# Fitting an antibody to a site of lysines and hydrophobic patches

A surface that mixes lysines, exposed hydrophobic side chains and open backbone asks several things of a binder at once. Charges need partners, nonpolar patches need cover, and hydrogen bonds need the proper geometry. Our target, a TonB C-terminal domain-containing protein from Polaribacter, poses this problem to an antibody Fv. All structures and outcomes here are computed predictions, untested by experiment.

Target sequence: MKKLSIVLVISLMTVFSSFANNNDDKVKEEVNNKLRNKIENLLGDYQNILDNSEEKTSVKFLINRKGEIIVLSVNTNKQNIANYIKTKLNYKRTAIKNVKFLKAYTLPIKFVKE

Starting antibody: VH: QVQLVQSGAEVKKPGSSVKVSCRASGGTSSNIDVSWVRQAPGQGLEWMGGITTSLGTTHYAQKFQGRVTITADASTSTAYMELSSLRSEDTAVYYCARPDDDDGGGISDPWDELAYWGQGTLVTVSS VL: AIRMTQSPSSVSASVGDRVTITCRASQSVVLLVAWYQQKPGKAPKLLIYSASALQSGVPSRFSGSGSGTDFTLTISSLQPEDFATYYCQQYLESPATFGPGTKVDIK

Here is the predicted structure of the unmutated complex.
């Protein structure tokens, strides 16, 4: 049973680069897109943690050598939002080829009230 | 591959302002997100602030809040740091620096591990 | 802001020696410590990120370890080109903060 589809509401995580022309750069873009998509899927249906408005936040994380997401911090003063993100993401395996282990990322997240 | 080229050395009087530029070239994106780090003669490294253009945000160390302004011009791939109300203790080499370019920009915080550094700009404040 | 300290402030060592530099954070930074090498008149060069990950192009004699508050940079066999000052940096949160540096002099 799929709830109302939440259309691509995780905000801009990457900027399209018209200059990504070498092979290494294309692999990095593909990895970043796969990371964004995986995280969006893991966050899932978040409607019940929203009050009456959207929430904007960010998560700082890395991928450990086992391929797991390690949540380092969540930029919010709302404990329920921080706990939701940690519960959904922390220690989840990504299974993404060519991911750069131990590299910290900060991903902007926008939860939209439907 | 990524190069950060800074503007030349400057000599300034106390109470004036200085604006240092940092032009990014090479690399895989037009990402101009940088941190500014200074180093007084014989002293350690001091992070001043940084800019994340994709989010439209700037971050400043509290010590410099109110005196430093960091801006960027995407059309020229150039970031700027302006420090006002200069004092003799602001005499330092000013570096721009950024994390590794992970295509897609905005994923790294400007204060993350600084893989690329400009050559530094000496600013001397003397009367 | 998170304070970073380093020990020792300076060390004199011979080529071939093992050199260990420690860095301590005032509160946990999990794994988010970077190490930099700086030679006189030059910009810093990133050596290690996330406590233990070796930056591309950095010789394998450099290694890093630690988590939480205590971190270590090790040079397994000191070379003449390793004469420099070494800085740690936390980057868990803004403002990023650097340690005061450790000067390594080669004898």
């Amino acid at each position: 049973m799929k709830k109302l589809s939440i259309v691509l509401v995780i905000s801009l995580m990457t900027v399209f680069s018209s200059f990504a022309n070498n092979n290494d750069d294309k692999v990095k873009e593909e990895v970043n897109n796969k990371l964004r998509n995986k995280i969006e899927n893991l966050l899932g249906d978040y409607q019940n943690i929203l009050d009456n408005s959207e929430e904007k936040t960010s998560v700082k994380f890395l991928i450990n050598r086992k391929g797991e997401i390690i949540v380092l911090s969540v930029n919010t003063n709302k404990q329920n939002i921080a706990n939701y993100i940690k519960t959904k993401l922390n220690y989840k395996r990504t299974a993404i080829k060519n991911v750069k282990f131990l590299k910290a990322y900060t991903l902007p997240i926008k939860f939209v009230k439907e | 591959q990524v190069q950060l080229v800074q503007s030349g050395a400057e000599v300034k009087k106390p109470g004036s302002s200085v604006k240092v530029s940092c032009r990014a070239s090479g690399g895989t994106s037009s990402n101009i997100d940088v941190s500014w780090v200074r180093q007084a003669p014989g002293q350690g490294l001091e992070w001043m602030g940084g800019i994340t253009t994709s989010l439209g945000t700037t971050h400043y160390a509290q010590k410099f809040q109110g005196r430093v302004t960091i801006t960027a011009d995407a059309s020229t791939s150039t970031a700027y740091m302006e420090l006002s109300s200069l004092r003799s203790e602001d005499t330092a080499v000013y570096y721009c620096a950024r994390p590794d370019d992970d295509d897609g920009g905005g994923i790294s915080d400007p204060w993350d591990e600084l893989a690329y550094w400009g050559q530094g700009t000496l600013v001397t404040v003397s009367s | 802001a998170i304070r970073m300290t380093q020990s020792p402030s300076s060390v004199s060592a011979s080529v071939g020696d093992r050199v260990t530099i420690t860095c301590r954070a005032s509160q946990s930074v999990v794994l988010l410590v970077a190490w930099y090498q700086q030679k006189p008149g030059k910009a810093p060069k990133l050596l290690i990120y996330s406590a233990s990950a070796l930056q591309s192009g950095v010789p394998s004699r450099f290694s890093g370890s630690g988590s939480g508050t205590d971190f270590t940079l090790t040079i397994s066999s000191l070379q003449p080109e390793d004469f420099a000052t070494y800085y740690c940096q936390q980057y868990l949160e803004s403002p990023a903060t650097f340690g005061p540096g450790t000067k390594v002099d080669i004898k």

The prefixes H: and L: mark the antibody's heavy and light chains, each numbered sequentially. Residues without a prefix belong to the target.

At the start, the third heavy-chain loop, CDR-H3, supplies most contacts. H:Asp100 forms a salt bridge with Lys100, H:Glu113 with Lys103, and both H:Asp109 and H:Asp112 with Lys60. The light chain covers Leu72 and Leu102. A script chooses the substitutions, making each mutant from the best design so far, called the baseline.

## H:aspartate 100 to lysine and L:leucine 32 to tyrosine

This mutant is a large predicted loss, and no reliable complex emerges. Lysine puts a positive charge where an acid pairs with Lys100, while tyrosine may crowd the space L:Leu32 fills against Lys60, Leu72 and Ala104. Either could be responsible.

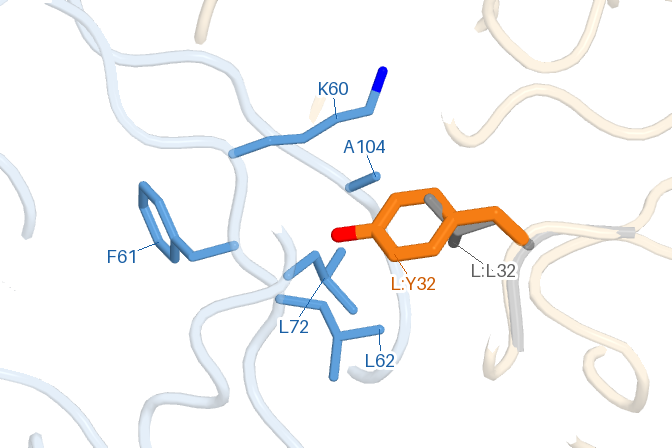
L:leucine 32 to tyrosine near Lys60, Leu72 and Ala104, laid onto the baseline pose, with the old side chain gray, the new one orange and target residues blue. These views use one predicted model apiece and draw its polar contacts as dashes; only those that persist from model to model count as bonds in the text.

## H:glycine 104 to leucine and L:leucine 92 to glutamate

The modelled interaction gets weaker. H:Leu104 reaches Asn32, Leu35 and Tyr105, where glycine has no lasting contact. However, L:Glu92 gives up leucine's faint contacts with Lys60 and Leu72, the antibody shifts, and L:Val30 leaves Leu72. New packing may not repay losses elsewhere.

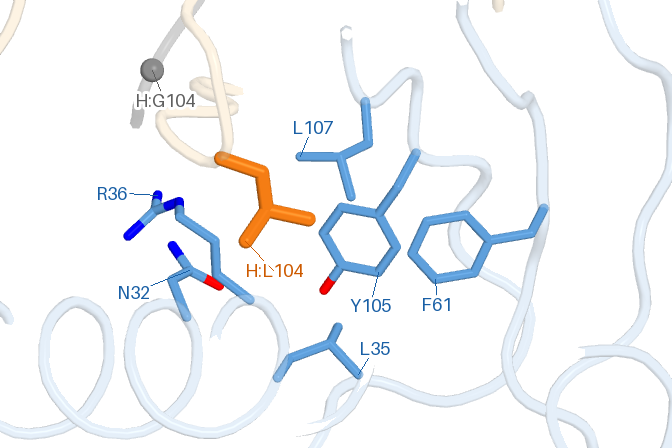
H:glycine 104 to leucine near Asn32, Leu35 and Tyr105, with the old binder laid onto the new pose.

## H:serine 29 to glutamate and H:glutamate 113 to tryptophan

This pair underperforms badly in silico and cannot be placed with confidence. H:Ser29 has no steady contact to lose, but tryptophan cannot replace the salt bridge from H:Glu113 to Lys103, making it the likelier cause.

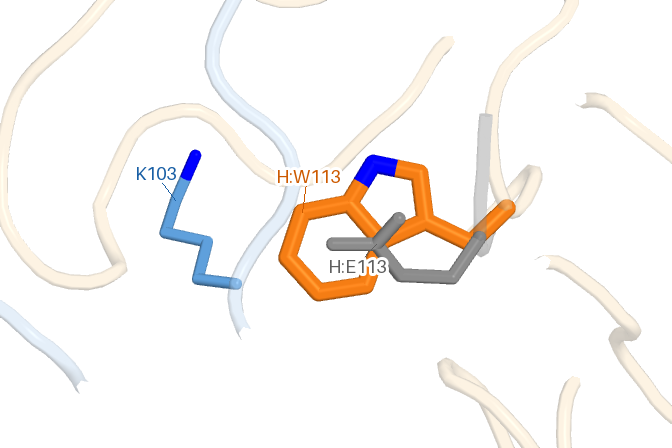
H:glutamate 113 to tryptophan beside Lys103.

## L:leucine 31 to valine and L:leucine 92 to aspartate

The mutant is inferior by the score. Valine grazes Leu62 just as leucine does, while L:Asp92 brushes only Lys60. The pose moves, adding salt bridges from H:Asp100 to Lys28 and H:Asp103 to Arg36, but L:Val30 again leaves Leu72. An acid may be a poor neighbor for that hydrophobic patch.

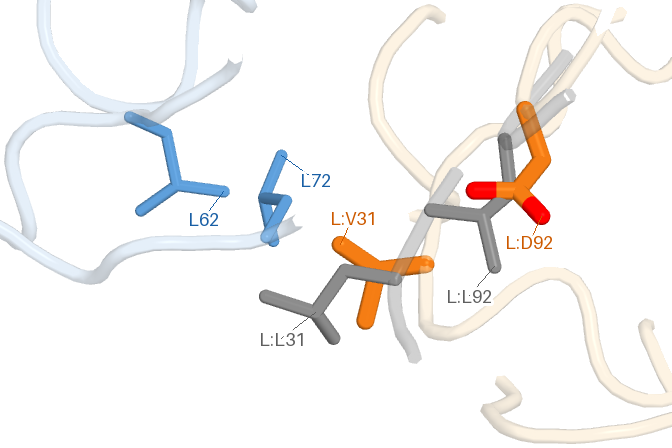
L:leucine 31 to valine and L:leucine 92 to aspartate, with Leu62 and Leu72.

## H:isoleucine 107 to methionine and L:tyrosine 91 to tryptophan

A large predicted loss follows, leaving the binding geometry uncertain. In the baseline, H:Ile107 rests against Asn32 and Tyr105 and pairs its backbone with Thr106, while the backbone of L:Tyr91 hydrogen-bonds to Lys60. New side-chain shapes could disturb such bonds indirectly.

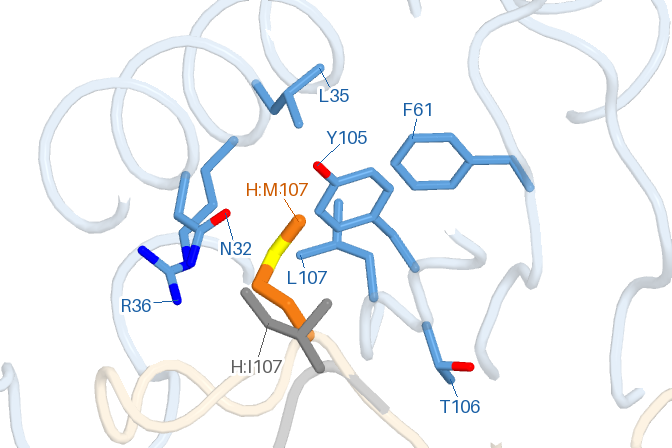
H:isoleucine 107 to methionine among Asn32, Tyr105 and Thr106.

## H:threonine 28 to leucine and L:leucine 92 to tyrosine

This mutant underperforms in silico. Threonine's packing against Asp25 gives way to glancing contacts with Ser17 and Phe19, and L:Tyr92 only skims Leu72. Although a shift brings L:Tyr49 against Lys103, neither larger side chain appears to find a snug fit.

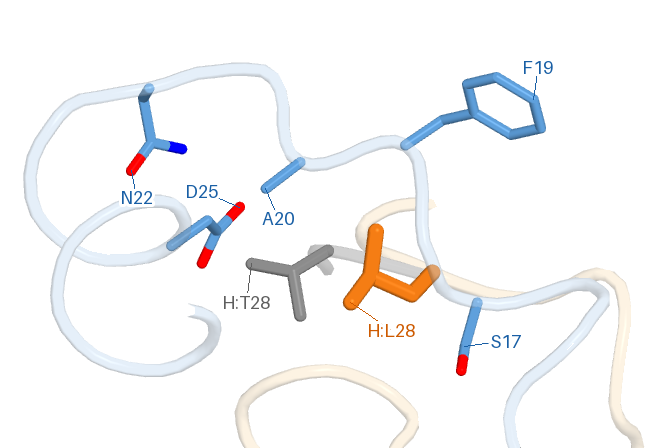
H:threonine 28 to leucine near Ser17, Phe19 and Asp25.

## H:glycine 104 to histidine and H:glycine 106 to asparagine

Here the modelled interaction weakens. The glycines hardly engage the target, whereas H:His104 meets Asp25, H:Asn106 meets Tyr105, and both hydrogen-bond to Asn32. These added contacts do not explain the result.

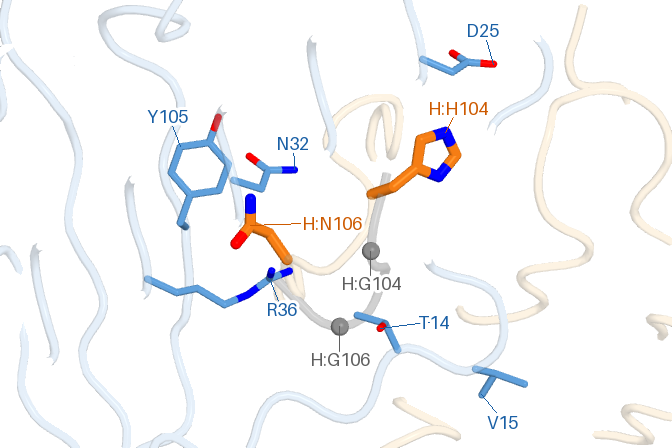
H:glycine 104 to histidine and H:glycine 106 to asparagine, with Asp25, Asn32 and Tyr105.

## H:aspartate 103 to lysine and H:glycine 104 to threonine

The outcome is a predicted loss. The backbone hydrogen bond from H:Asp103 to Asn32 disappears, lysine finds no stable partner, and threonine merely brushes Lys103 through Thr106. The antibody adopts a different pose, perhaps reflecting reversed charge or reduced loop flexibility.

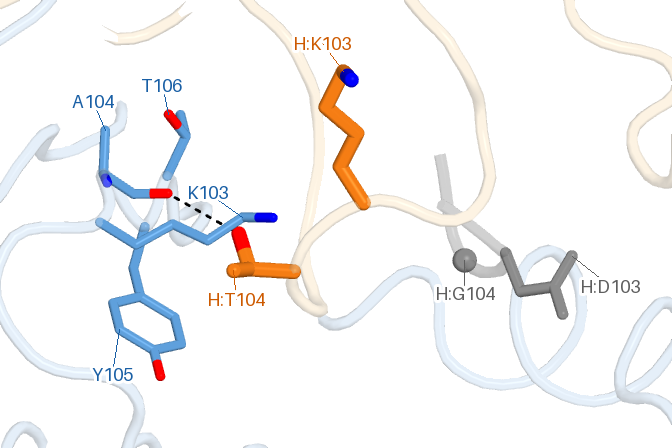
H:aspartate 103 to lysine and H:glycine 104 to threonine, with Lys103 through Thr106 and the old binder laid onto the new pose.

## H:glutamate 113 to aspartate and L:leucine 92 to tyrosine

By the score, this mutant is far inferior, and its placement is unresolved. Aspartate keeps the charge but is one carbon shorter, so it may fall short of Lys103. Tyrosine, replacing a leucine at the fringe of Leu72, also appears in an earlier losing mutant and may contribute.

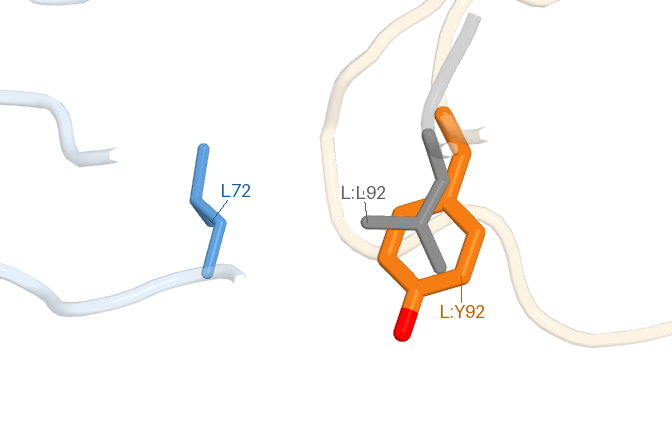
L:leucine 92 to tyrosine beside Leu72.

## H:aspartate 102 to serine and L:leucine 32 to phenylalanine

The modelled interaction gets much weaker, with no dependable structure. H:Asp102 only grazes Lys28, whereas L:Leu32 nestles among Lys60, Leu72 and Ala104. Both aromatic replacements for this leucine accompany large predicted losses, suggesting limited room, though neither is tested alone.

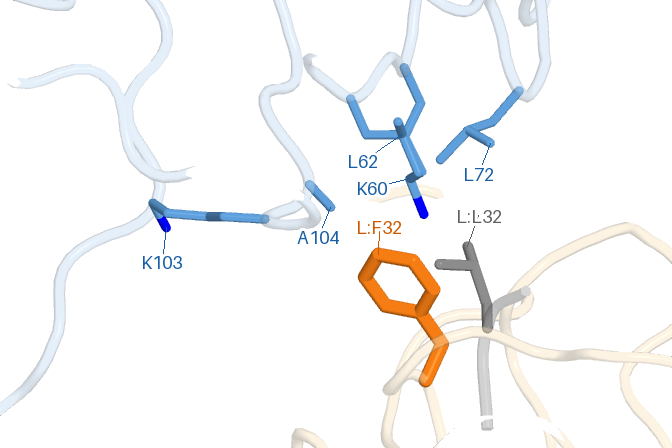
L:leucine 32 to phenylalanine among Lys60, Leu72 and Ala104.

## H:isoleucine 107 to leucine and L:valine 30 to asparagine

The score is essentially unchanged, so the baseline stays. Leucine keeps the backbone bond to Thr106 and trades Tyr105 for Arg36 and Leu107, while asparagine still covers Leu72. In the shifted pose, H:Asp102 gains packing against Lys28 but H:Glu113 loses its salt bridge, so that bridge is evidently not always essential.

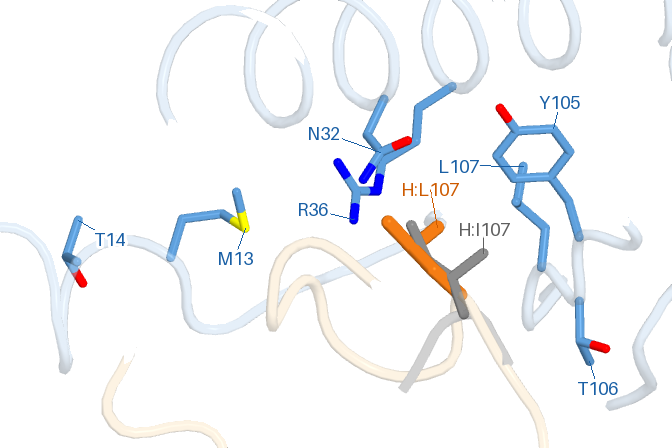
H:isoleucine 107 to leucine near Asn32, Arg36, Thr106 and Leu107.

## H:serine 29 to alanine and H:aspartate 112 to glutamate

This mutant underperforms severely in silico and yields no trustworthy pose. H:Ser29 has no regular partner, so suspicion falls on the salt bridge from H:Asp112 to Lys60. Glutamate's extra carbon may misplace the charge.

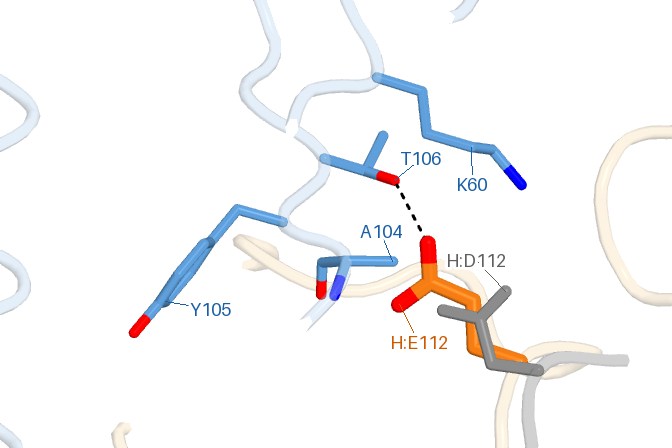
H:aspartate 112 to glutamate near Lys60, Ala104 and Thr106.

## H:glycine 106 to isoleucine and H:isoleucine 107 to tyrosine

The pair brings a predicted gain and becomes the baseline. Where glycine only skims Thr106, H:Ile106 lies against Asn32, Leu35, Arg36 and Tyr105 in a shifted pose. H:Tyr107 keeps the backbone bond to Thr106 and settles against Pro108. The substitutions plausibly cooperate, with the new isoleucine taking over the old one's patch and tyrosine covering another.

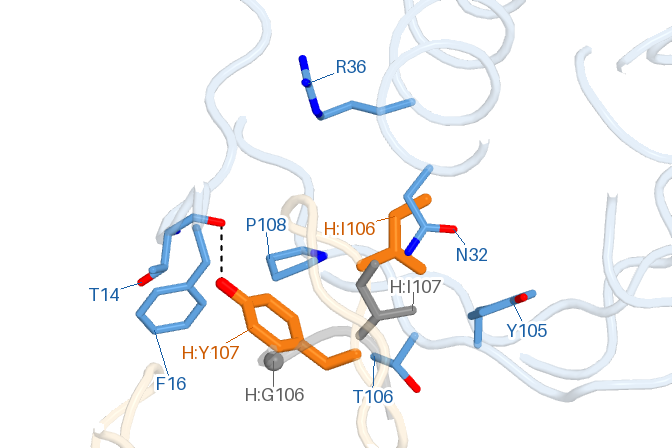
H:glycine 106 to isoleucine and H:isoleucine 107 to tyrosine, with Asn32, Arg36, Tyr105 and Pro108.

## H:glycine 105 to isoleucine and L:valine 30 to leucine

This mutant roughly ties the new baseline in silico and is not kept. Isoleucine replaces glycine's faint contacts with packing against Arg36, L:Leu30 stays on Leu72, and L:Leu31 settles onto Leu62. Those additions may be offset as H:Asp103 and H:Ile106 lose contacts with Asn32, and L:Leu32 with Lys60.

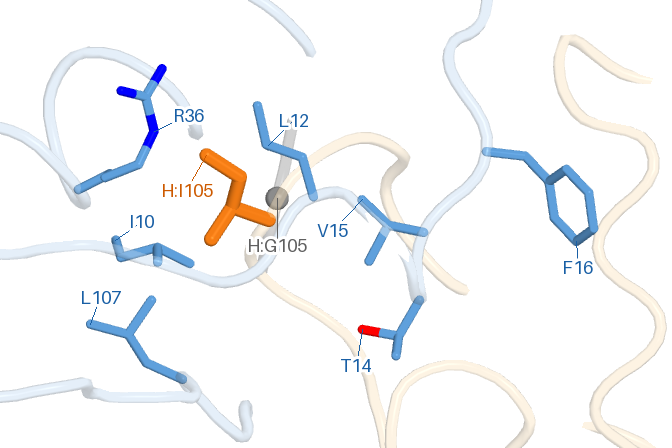
H:glycine 105 to isoleucine near Thr14, Arg36 and Leu107.

## H:glycine 105 to proline and L:valine 30 to alanine

The modelled interaction gets stronger, and both substitutions carry forward. Proline meets Arg36, the H:Ile106 backbone gains a hydrogen bond to Asn32, and L:Tyr49 reaches Leu102. Alanine only brushes Leu72, and L:Leu92 loses its packing there. Since isoleucine also reaches Arg36 without a net benefit, proline may help by restraining the loop, although alanine's share is unknown.

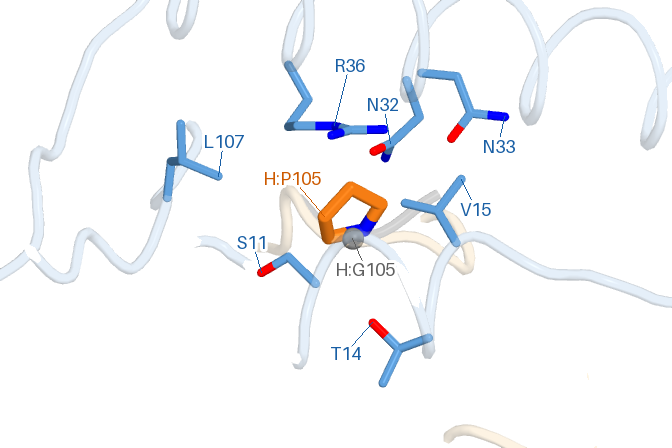
H:glycine 105 to proline near Asn32, Asn33 and Arg36.

## H:proline 105 to arginine and H:aspartate 112 to asparagine

Against the updated baseline, this mutant is inferior by the score. Arginine forms a salt bridge with Glu29 and a hydrogen bond with Asn33, but sits near the like charge of Arg36. Asparagine replaces the Lys60 salt bridge with hydrogen bonds to Lys60 and the Ala104 backbone. H:Ile106 also loses its hold on Asn32 and Leu107, consistent with proline helping to position it.

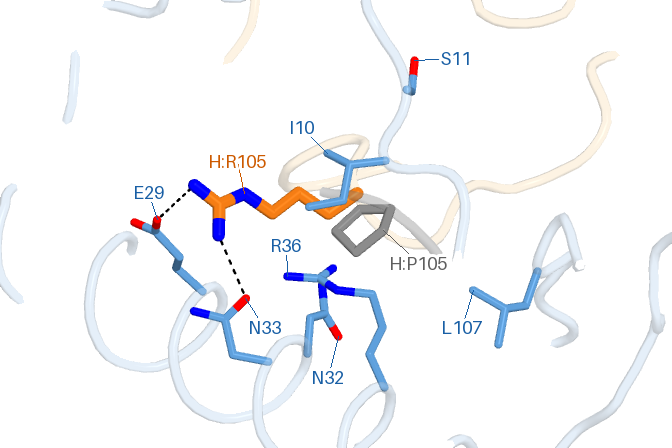
H:proline 105 to arginine near Glu29, Asn33 and Arg36.

## H:glycine 104 to asparagine and H:isoleucine 106 to glutamine

The predicted loss is large. Asparagine turns a faint Asn32 contact into a hydrogen bond, but glutamine abandons isoleucine's whole pocket and merely grazes Phe16. As the pose shifts, H:Pro105 leaves Arg36 and H:Ser108 loses its bond to Lys103. Lost hydrophobic packing is the likeliest cause, though every mutant replacing H:Gly104 underperforms.

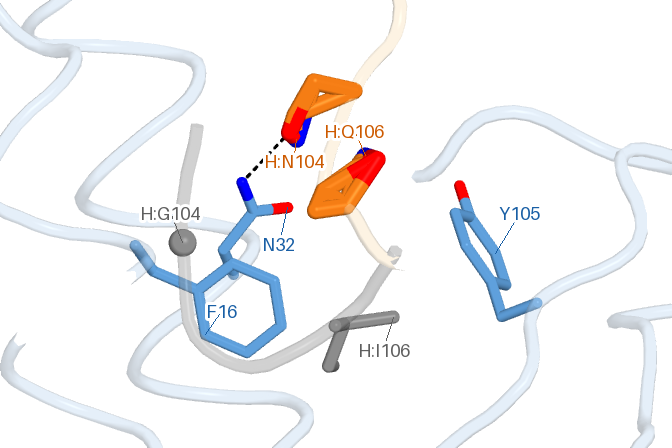
H:glycine 104 to asparagine and H:isoleucine 106 to glutamine, with Phe16, Asn32 and Tyr105 and the old binder laid onto the new pose.

## What this target wants

The best design carries H:Pro105, H:Ile106, H:Tyr107 and L:Ala30. It far outperforms the start in silico, with a confidently predicted interface.

Final antibody: VH: QVQLVQSGAEVKKPGSSVKVSCRASGGTSSNIDVSWVRQAPGQGLEWMGGITTSLGTTHYAQKFQGRVTITADASTSTAYMELSSLRSEDTAVYYCARPDDDDGPIYSDPWDELAYWGQGTLVTVSS VL: AIRMTQSPSSVSASVGDRVTITCRASQSVALLVAWYQQKPGKAPKLLIYSASALQSGVPSRFSGSGSGTDFTLTISSLQPEDFATYYCQQYLESPATFGPGTKVDIK

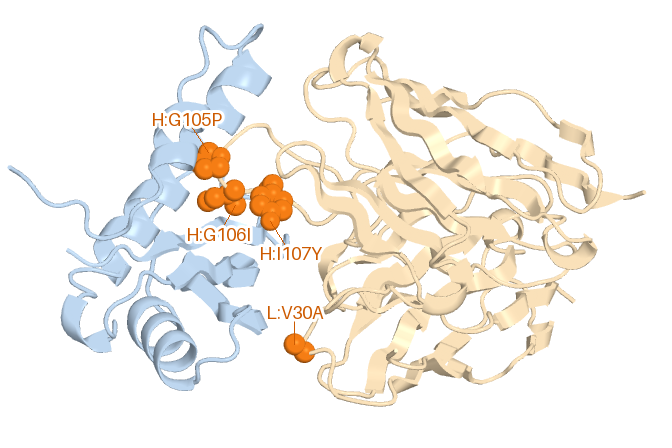
The final complex, with the target pale blue, the binder pale orange and side chains that differ from the start as orange spheres.

Because substitutions come in pairs, lessons about single positions are inferences. The predictions favor a hydrophobic anchor, H:Ile106, seated between the helix bearing Asn32, Leu35 and Arg36 and the strand residues Phe61, Tyr105 and Leu107. Around it, they favor a flexible H:Gly104, a rigid H:Pro105 and an aromatic H:Tyr107 that covers Pro108 while pairing its backbone with Thr106.

For the lysines, the predictions favor the original acids: H:Asp100 for Lys100, H:Asp109 and H:Asp112 for Lys60, and H:Glu113 for Lys103. The light chain completes the interface with an aliphatic L:Leu32 against Lys60 and Leu72, and with L:Tyr49, L:Ser50 and L:Ala53 around Leu102.

They argue against removing or resizing the tested lysine partners, putting a ring in place of L:Leu32, replacing L:Leu92 with an acid or tyrosine, and making the anchor polar.